A protein surface that mixes long, positively charged side chains with greasy ones poses an awkward problem: covering the nonpolar parts can also strip water from the charges next door. The site here was such a surface, on DNA polymerase V from Pantoea (possibly just one domain of it), and the binder was a 118-residue nanobody. All structures and binding outcomes below came from prediction, and nothing was measured.

Target sequence: MLRECEKEVAFRNAIRRDAKGRCTVMTVDFVQELAKLNWHFTLKEANRWVEIYICTFRDVSTKEGEERTFQVFSPSGSV

Starting nanobody: QVQLQESGGGLVQAGGSLRLSCAGSGRTSSIFFVAWFRQAPGKEREFVSSIDWRRNEIVYRDSVKGRFTIARDNAANAVYLQMNSLKPEDTAVYYCAALDLRFLREYWGQGTQVTVSS

Predicted structure:
């Protein structure tokens, strides 16, 4: 697997569905998934990766700080 | 590539039960993440429940907790929604949706009508 594909895999493995039915990624979970693939990101680095590489997202965090929650959208824009 | 078929809907009196089934066909080997949604006439579609069987995580909307149970039957390649203590406000078309995490693509069934009479 290409190294950049590993980071995308980690991101997708961190996707959860919240009680409102939104597909979300918590930065804390993303960092943990990255670590499983031997990528050791800080929260800041993980947040920056999402901002650079994820085309469609929305920050839906309820708290301040580096522990973010991002709503993600499929390429077709469904849900 | 993936087709979903809901079944088990119908007319039931308040307090009754129904069991919905979401059967999948096609290339389902990468599907680990299935959810139920519902939509009443004139209202927005709303989340009901989801199951992620890779991490054994189940989520319910608050209004159905304790009344609805989502479960997977891998042998039948199906996800079920057991709906107990049904109320008129549960009346809706129920849809299942499967998320293919490899492609971040969502597949939807055509829906099954649930009608709860008072």

Numbering runs sequentially along each chain, not by an antibody scheme. In the starting model, the nanobody's CDR1 residues F33 and A35 and framework residues F37 and F47 gathered around target R17, which formed a salt bridge with E106 of CDR3. CDR2 reached target N13 and R16, while L101 of CDR3 lay against target I15. A script chose the replacements, all in the nanobody, and each candidate was built on the best design so far.

The first candidate, R55K/I58L in CDR2, was predicted to bind more tightly than the starting design. R55 had hydrogen-bonded to the backbone of target N13 and formed a salt bridge with target E33, but it also pressed against the like-charged target R16. K55 kept only the backbone bond, while position 58 had no consistent target contact as either residue. Relief of charge repulsion is a plausible explanation, though the two replacements were not separated. Both were carried forward.

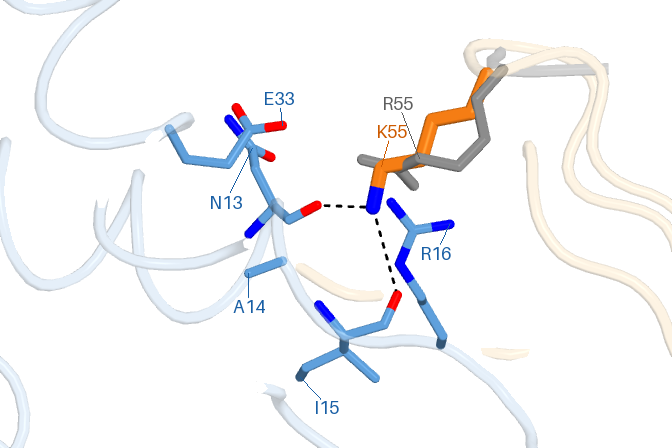
R55K beside target N13, I15, R16 and E33, with the old side chain in gray, the new one in orange and target residues in blue. Here and below, any dashes link polar atoms that lie close in one sampled model; a bond that most other predictions lack is treated as absent in the text.

Introducing E57W/V59Q, also in CDR2, was predicted to lower binding sharply. E57 had lain along target R16 and formed a salt bridge with it, and V59 had grazed target R17, D18 and A19. The variant could not be placed reliably on the target. Trading a complementary charge for a bulky indole may have hurt, but V59Q could have contributed. The pair was dropped.

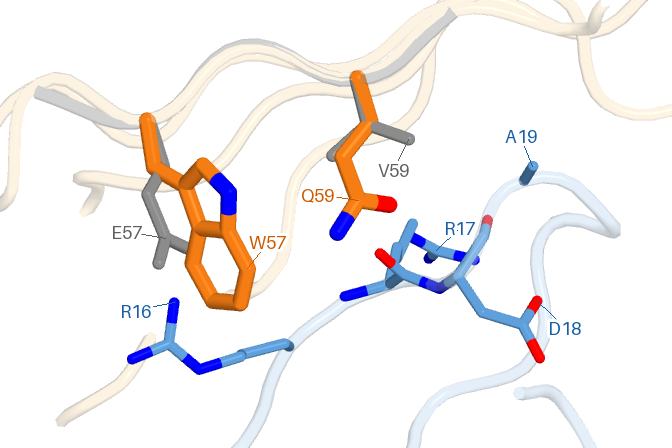
E57W/V59Q with target R16, R17, D18 and A19.

The F103L variant, in CDR3, looked like a better binder in the model and became the best design so far. F103 had made no lasting contact, and L103 only brushed target T56. Elsewhere, binder F33 gained a backbone hydrogen bond to target R17, and binder E106 settled against target V72. The benefit was probably indirect, perhaps through how the loop sat.

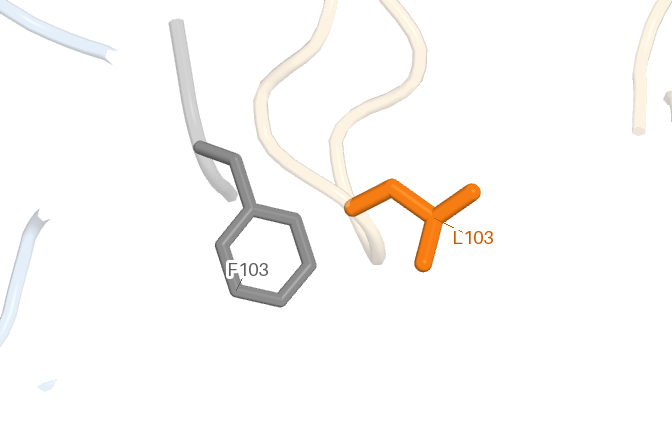
F103L, with no target residue near enough to be drawn.

L99I, in CDR3, was predicted to bind more loosely than the best design so far. Both isomers rested on target I15 and C23, so the contacts did not explain the loss. Isoleucine branches closer to the backbone, which may have suited this spot less well. L99 stayed.

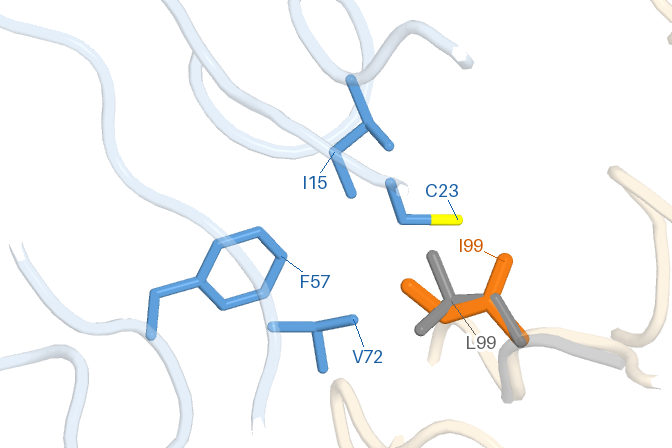
L99I among target I15, C23, F57 and V72.

Introducing L103Y was expected to leave binding about the same. Tyrosine, like leucine, only skimmed target T56. Binder L101 gained a backbone hydrogen bond to target R12 and binder W108 reached target V79, without a net benefit. Position 103 seemed to have room for a larger side chain, but L103 was retained.

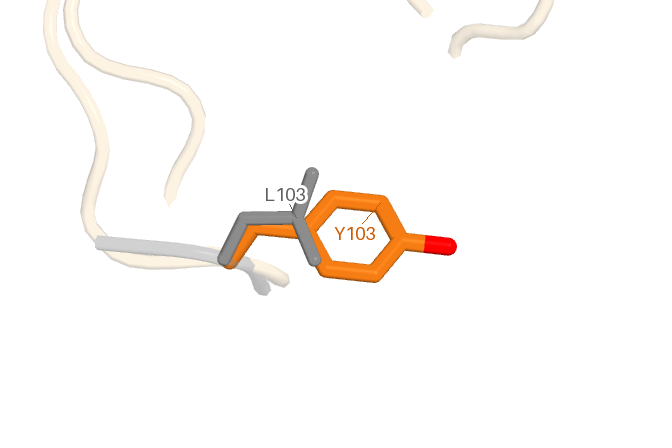
L103Y, shown without target residues because none lies close enough.

The L103Y/L104Q variant looked like a far worse binder in the prediction and was discarded. Whereas L103 was peripheral, L104 had nestled against target F11, R12 and I54 and made a backbone hydrogen bond to target T56. No dependable binding arrangement emerged for the variant. Since L103Y alone had been neutral, the likely culprit was L104Q, which brought a polar amide to a largely hydrophobic patch.

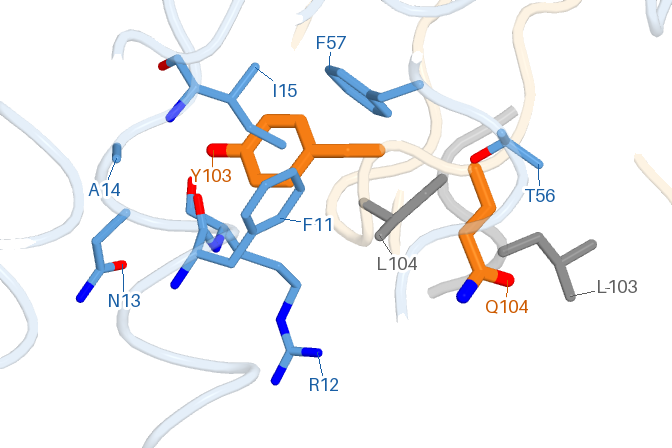
L103Y/L104Q with target F11, R12, I15, T56 and F57.

A98F/L104E, both in CDR3, was computed to bind far more loosely than the best design so far. A98 had sat at the fringe of target R17, and L104 on the patch around target F11 and I54. The model could not settle on a complex. Burying a carboxylate there would be costly, and a phenyl ring at 98 might have crowded its neighbors, but the effects could not be told apart. Neither replacement was kept.

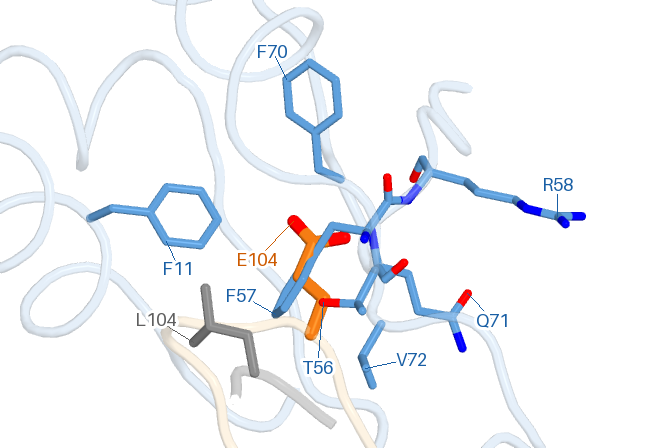
L104E with target F11, T56, F57 and V72.

Introducing K55N was predicted to reduce binding greatly, so lysine stayed. In the best design so far, K55 made only light contact with target N13, I15 and R16, yet the asparagine variant had no trustworthy placement. Such light contacts hardly accounted for so large a loss. Arginine and lysine had both been workable, so length or positive charge may have mattered.

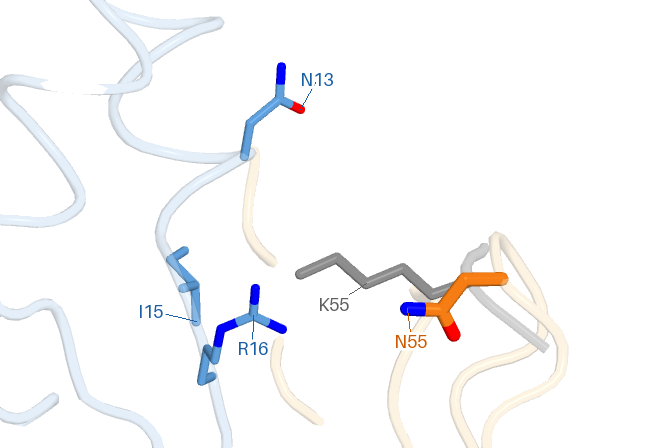
K55N near target N13, I15 and R16.

The A35L/L99I variant looked like a much poorer binder in the model and was set aside. A35 had lain directly against target R17, and L99 against target I15 and C23, but the variant's position on the target was uncertain. L99I alone had cost less, which suggested that leucine at 35 added to the damage, perhaps by taking space the arginine needed.

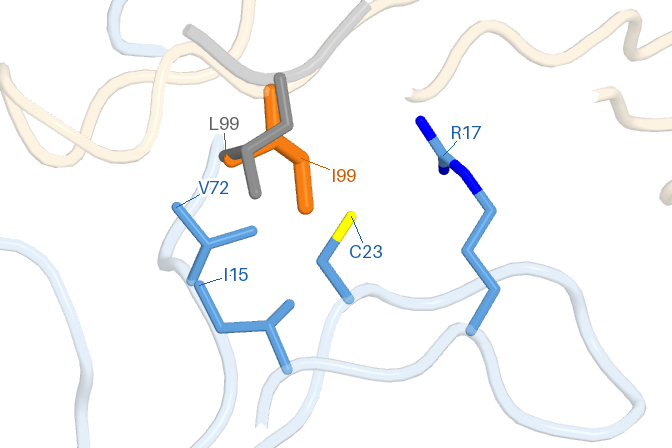
L99I with target I15, R17, C23 and V72.

A97G/L101H, in CDR3, was modelled as binding far more loosely than the best design so far. A97 had been just within reach of target R17, and L101 of target R12 and I15. The variant yielded no convincing complex, which those slight contacts did not explain. Glycine might have loosened the base of the loop, or histidine might have fitted poorly. Both were dropped.

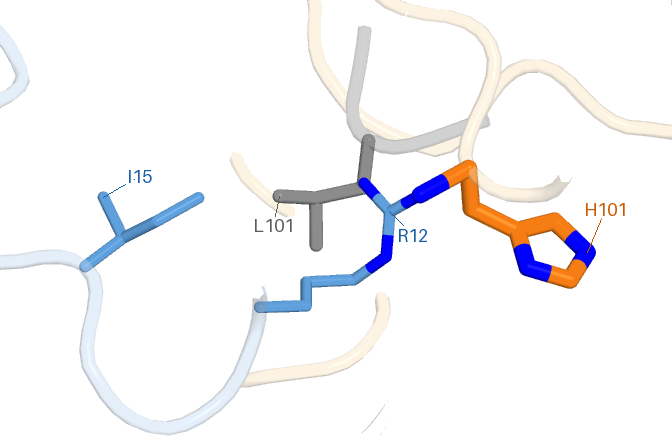
L101H beside target R12 and I15.

Introducing F33Y in CDR1 was predicted to lower binding steeply. F33 had leaned on target I15 and R17, with a backbone hydrogen bond to the latter, while the tyrosine variant found no reliable way to sit. The only chemical difference was a hydroxyl at the ring's tip, so there may have been no room for the extra length. It was not carried forward.

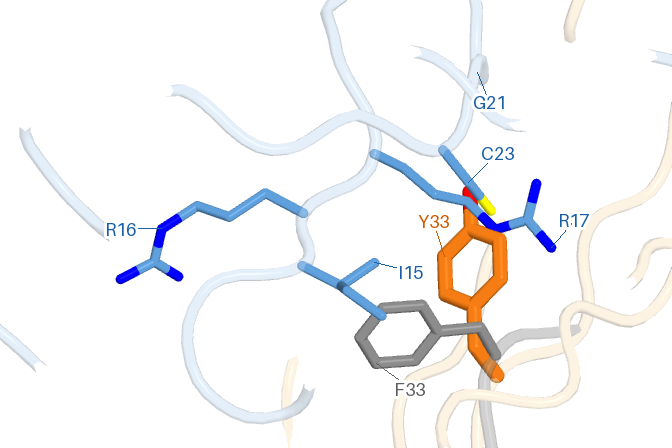
F33Y with target I15, R16, R17, G21 and C23.

The F33D variant looked like a better binder in the prediction and became the best design so far. Aspartate gave up the ring's contact with target I15 and the backbone hydrogen bond, but stayed against target R17 and formed a salt bridge with it. Together with the tyrosine result, this suggested a tight space where a short, oppositely charged side chain served the arginine better than a ring did.

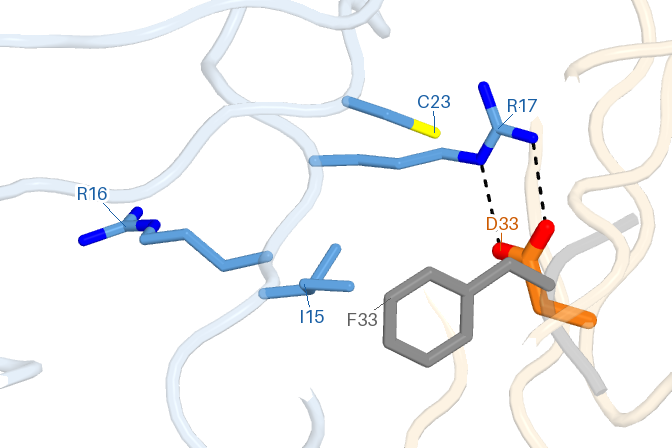
F33D with target I15, R16, R17 and C23.

R54T/E106M, spanning CDR2 and CDR3, was predicted to bind more loosely than the best design so far and was not kept. R54 had hydrogen-bonded to target N13, and E106 had bridged to target R17 while touching target V72. The nanobody shifted, bringing T54 against target R12 and M106 against target F73 and P75. Binder F32 and F47 picked up contacts, but binder A35, F37 and L99 lost theirs with target R17, G21 and I15, respectively. The new contacts apparently did not make up for the old.

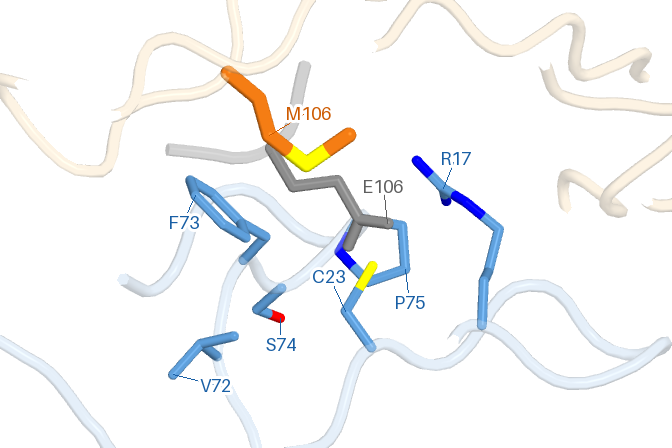
E106M with target R17, V72, F73 and P75.

Introducing E106M alone was also expected to lower binding. Methionine preserved the contact with target V72 but could not form the salt bridge to target R17, which lost its contact with binder A35 and met binder S50 instead. The glutamate had probably helped hold that arginine in place, and it was retained.

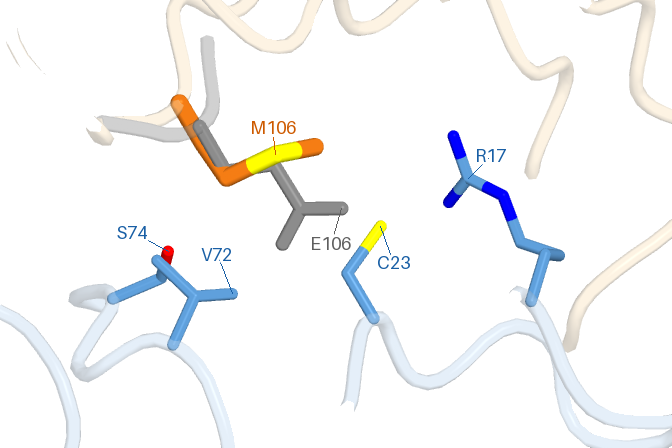
E106M near target R17, C23, V72 and S74.

The E106L variant likewise looked like a worse binder in the model and was dropped. Leucine rested on target V72, the salt bridge vanished, and target R17 again exchanged binder A35 for S50. Two differently shaped nonpolar residues giving the same result pointed to the missing charge as the cause.

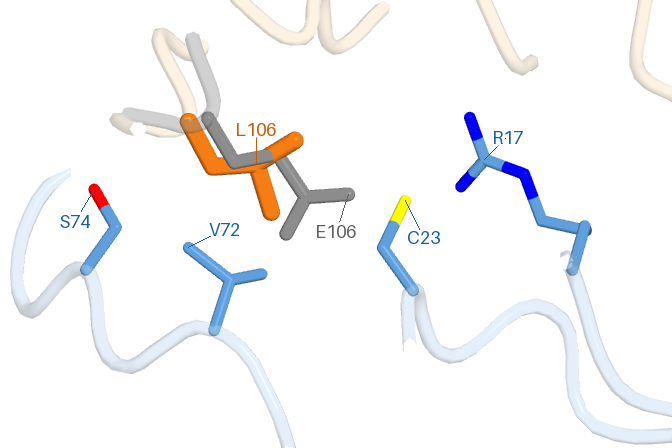
E106L near target R17, C23, V72 and S74.

L99I/L101D was computed to bind more loosely than the best design so far. I99 held on to target C23 but touched target R17 in place of I15. D101 lay against target R12 without forming a salt bridge, whereas L101 had grazed both R12 and I15. Binder F32 and L104 gained contacts with target I15 and R12, respectively, and binder R54 lost its hydrogen bond to target N13. L99I had already been unfavorable alone, so the aspartate's own effect remained unclear. Neither was adopted.

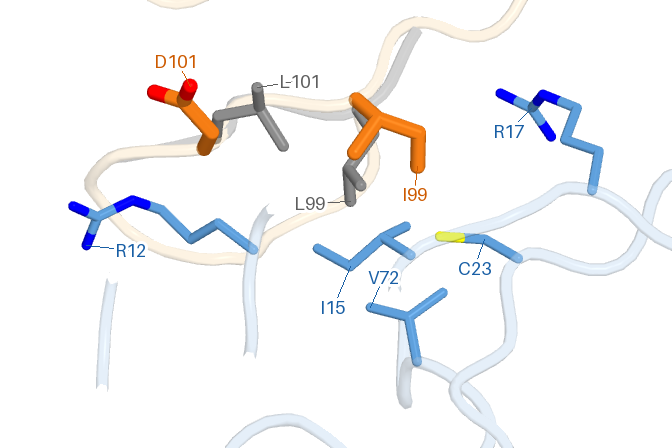
L99I/L101D with target R12, I15, R17, C23 and V72.

Introducing L104Y was predicted to leave binding roughly intact. Tyrosine kept leucine's contacts with target F11, I54 and F57 and the backbone hydrogen bond to target T56. It also reached target R12 and I15 and hydrogen-bonded to target E8 and R12. Unlike glutamine or glutamate, it offered a broad nonpolar face, which may be why it was tolerated. The added bonds perhaps only repaid the cost of displacing water, and L104 stayed.

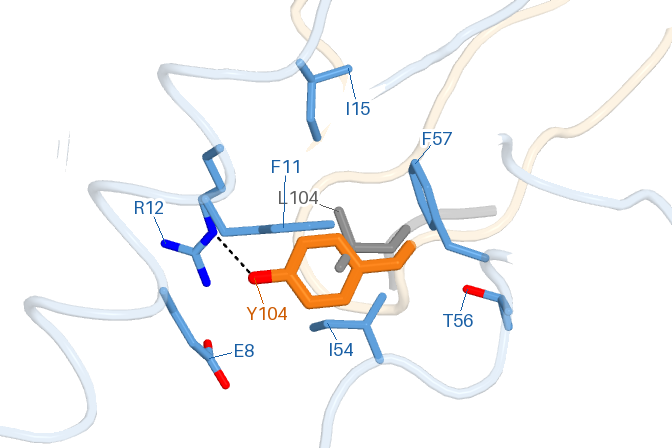
L104Y among target E8, F11, R12, I15, I54, T56 and F57.

The L99F variant looked like a far worse binder in the model and was rejected. F99 still met target I15 and C23, and binder E57 and L101 gained a salt bridge to target R16 and a contact with target I15, respectively. However, binder L104 lost target F11 and I54 along with its backbone bond to T56. The larger ring seemed to have pushed that part of CDR3 off its patch.

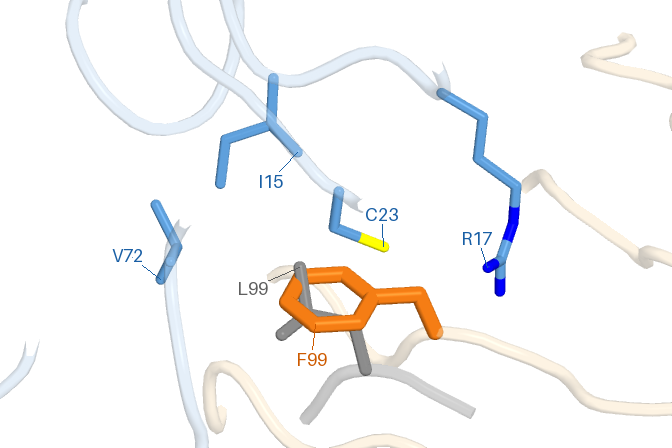
L99F among target I15, R17, C23 and V72.

The best design overall carried F33D/R55K/I58L/F103L. It was predicted to bind far better than the start, with moderate confidence in the modelled interface.

Final nanobody: QVQLQESGGGLVQAGGSLRLSCAGSGRTSSIFDVAWFRQAPGKEREFVSSIDWRKNELVYRDSVKGRFTIARDNAANAVYLQMNSLKPEDTAVYYCAALDLRLLREYWGQGTQVTVSS

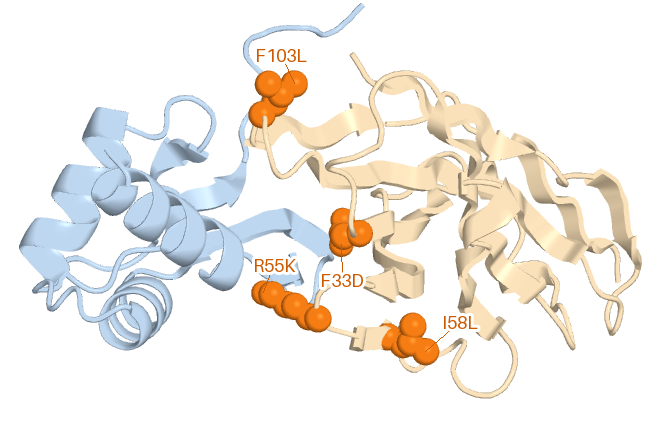
The whole final complex, with the target in pale blue, the nanobody in pale orange and side chains that differ from the start as orange spheres.

For this target, the predictions favored meeting its R17 with acidic side chains at binder positions 33 and 106, with a small alanine close by at 35. They favored leucine at binder 99 against target I15 and C23, and leucine or tyrosine at 104 over target F11, I54 and F57, with the backbone bonded to target T56. Around that core, binder R54 and K55 supplied hydrogen bonds near target N13 and I15, and framework F37 and F47 covered the loop at target K20 and G21. Binder 103 was peripheral, with leucine preferred to phenylalanine and tyrosine about equal to leucine.

The predictions argued against tyrosine at binder 33, asparagine at 55, isoleucine or phenylalanine at 99, and nonpolar residues at 106. Glutamine or glutamate at 104 and extra bulk at 35 also looked risky, though these appeared only in paired replacements. Overall, matching charge and shape was favored over simply adding bulk or contacts.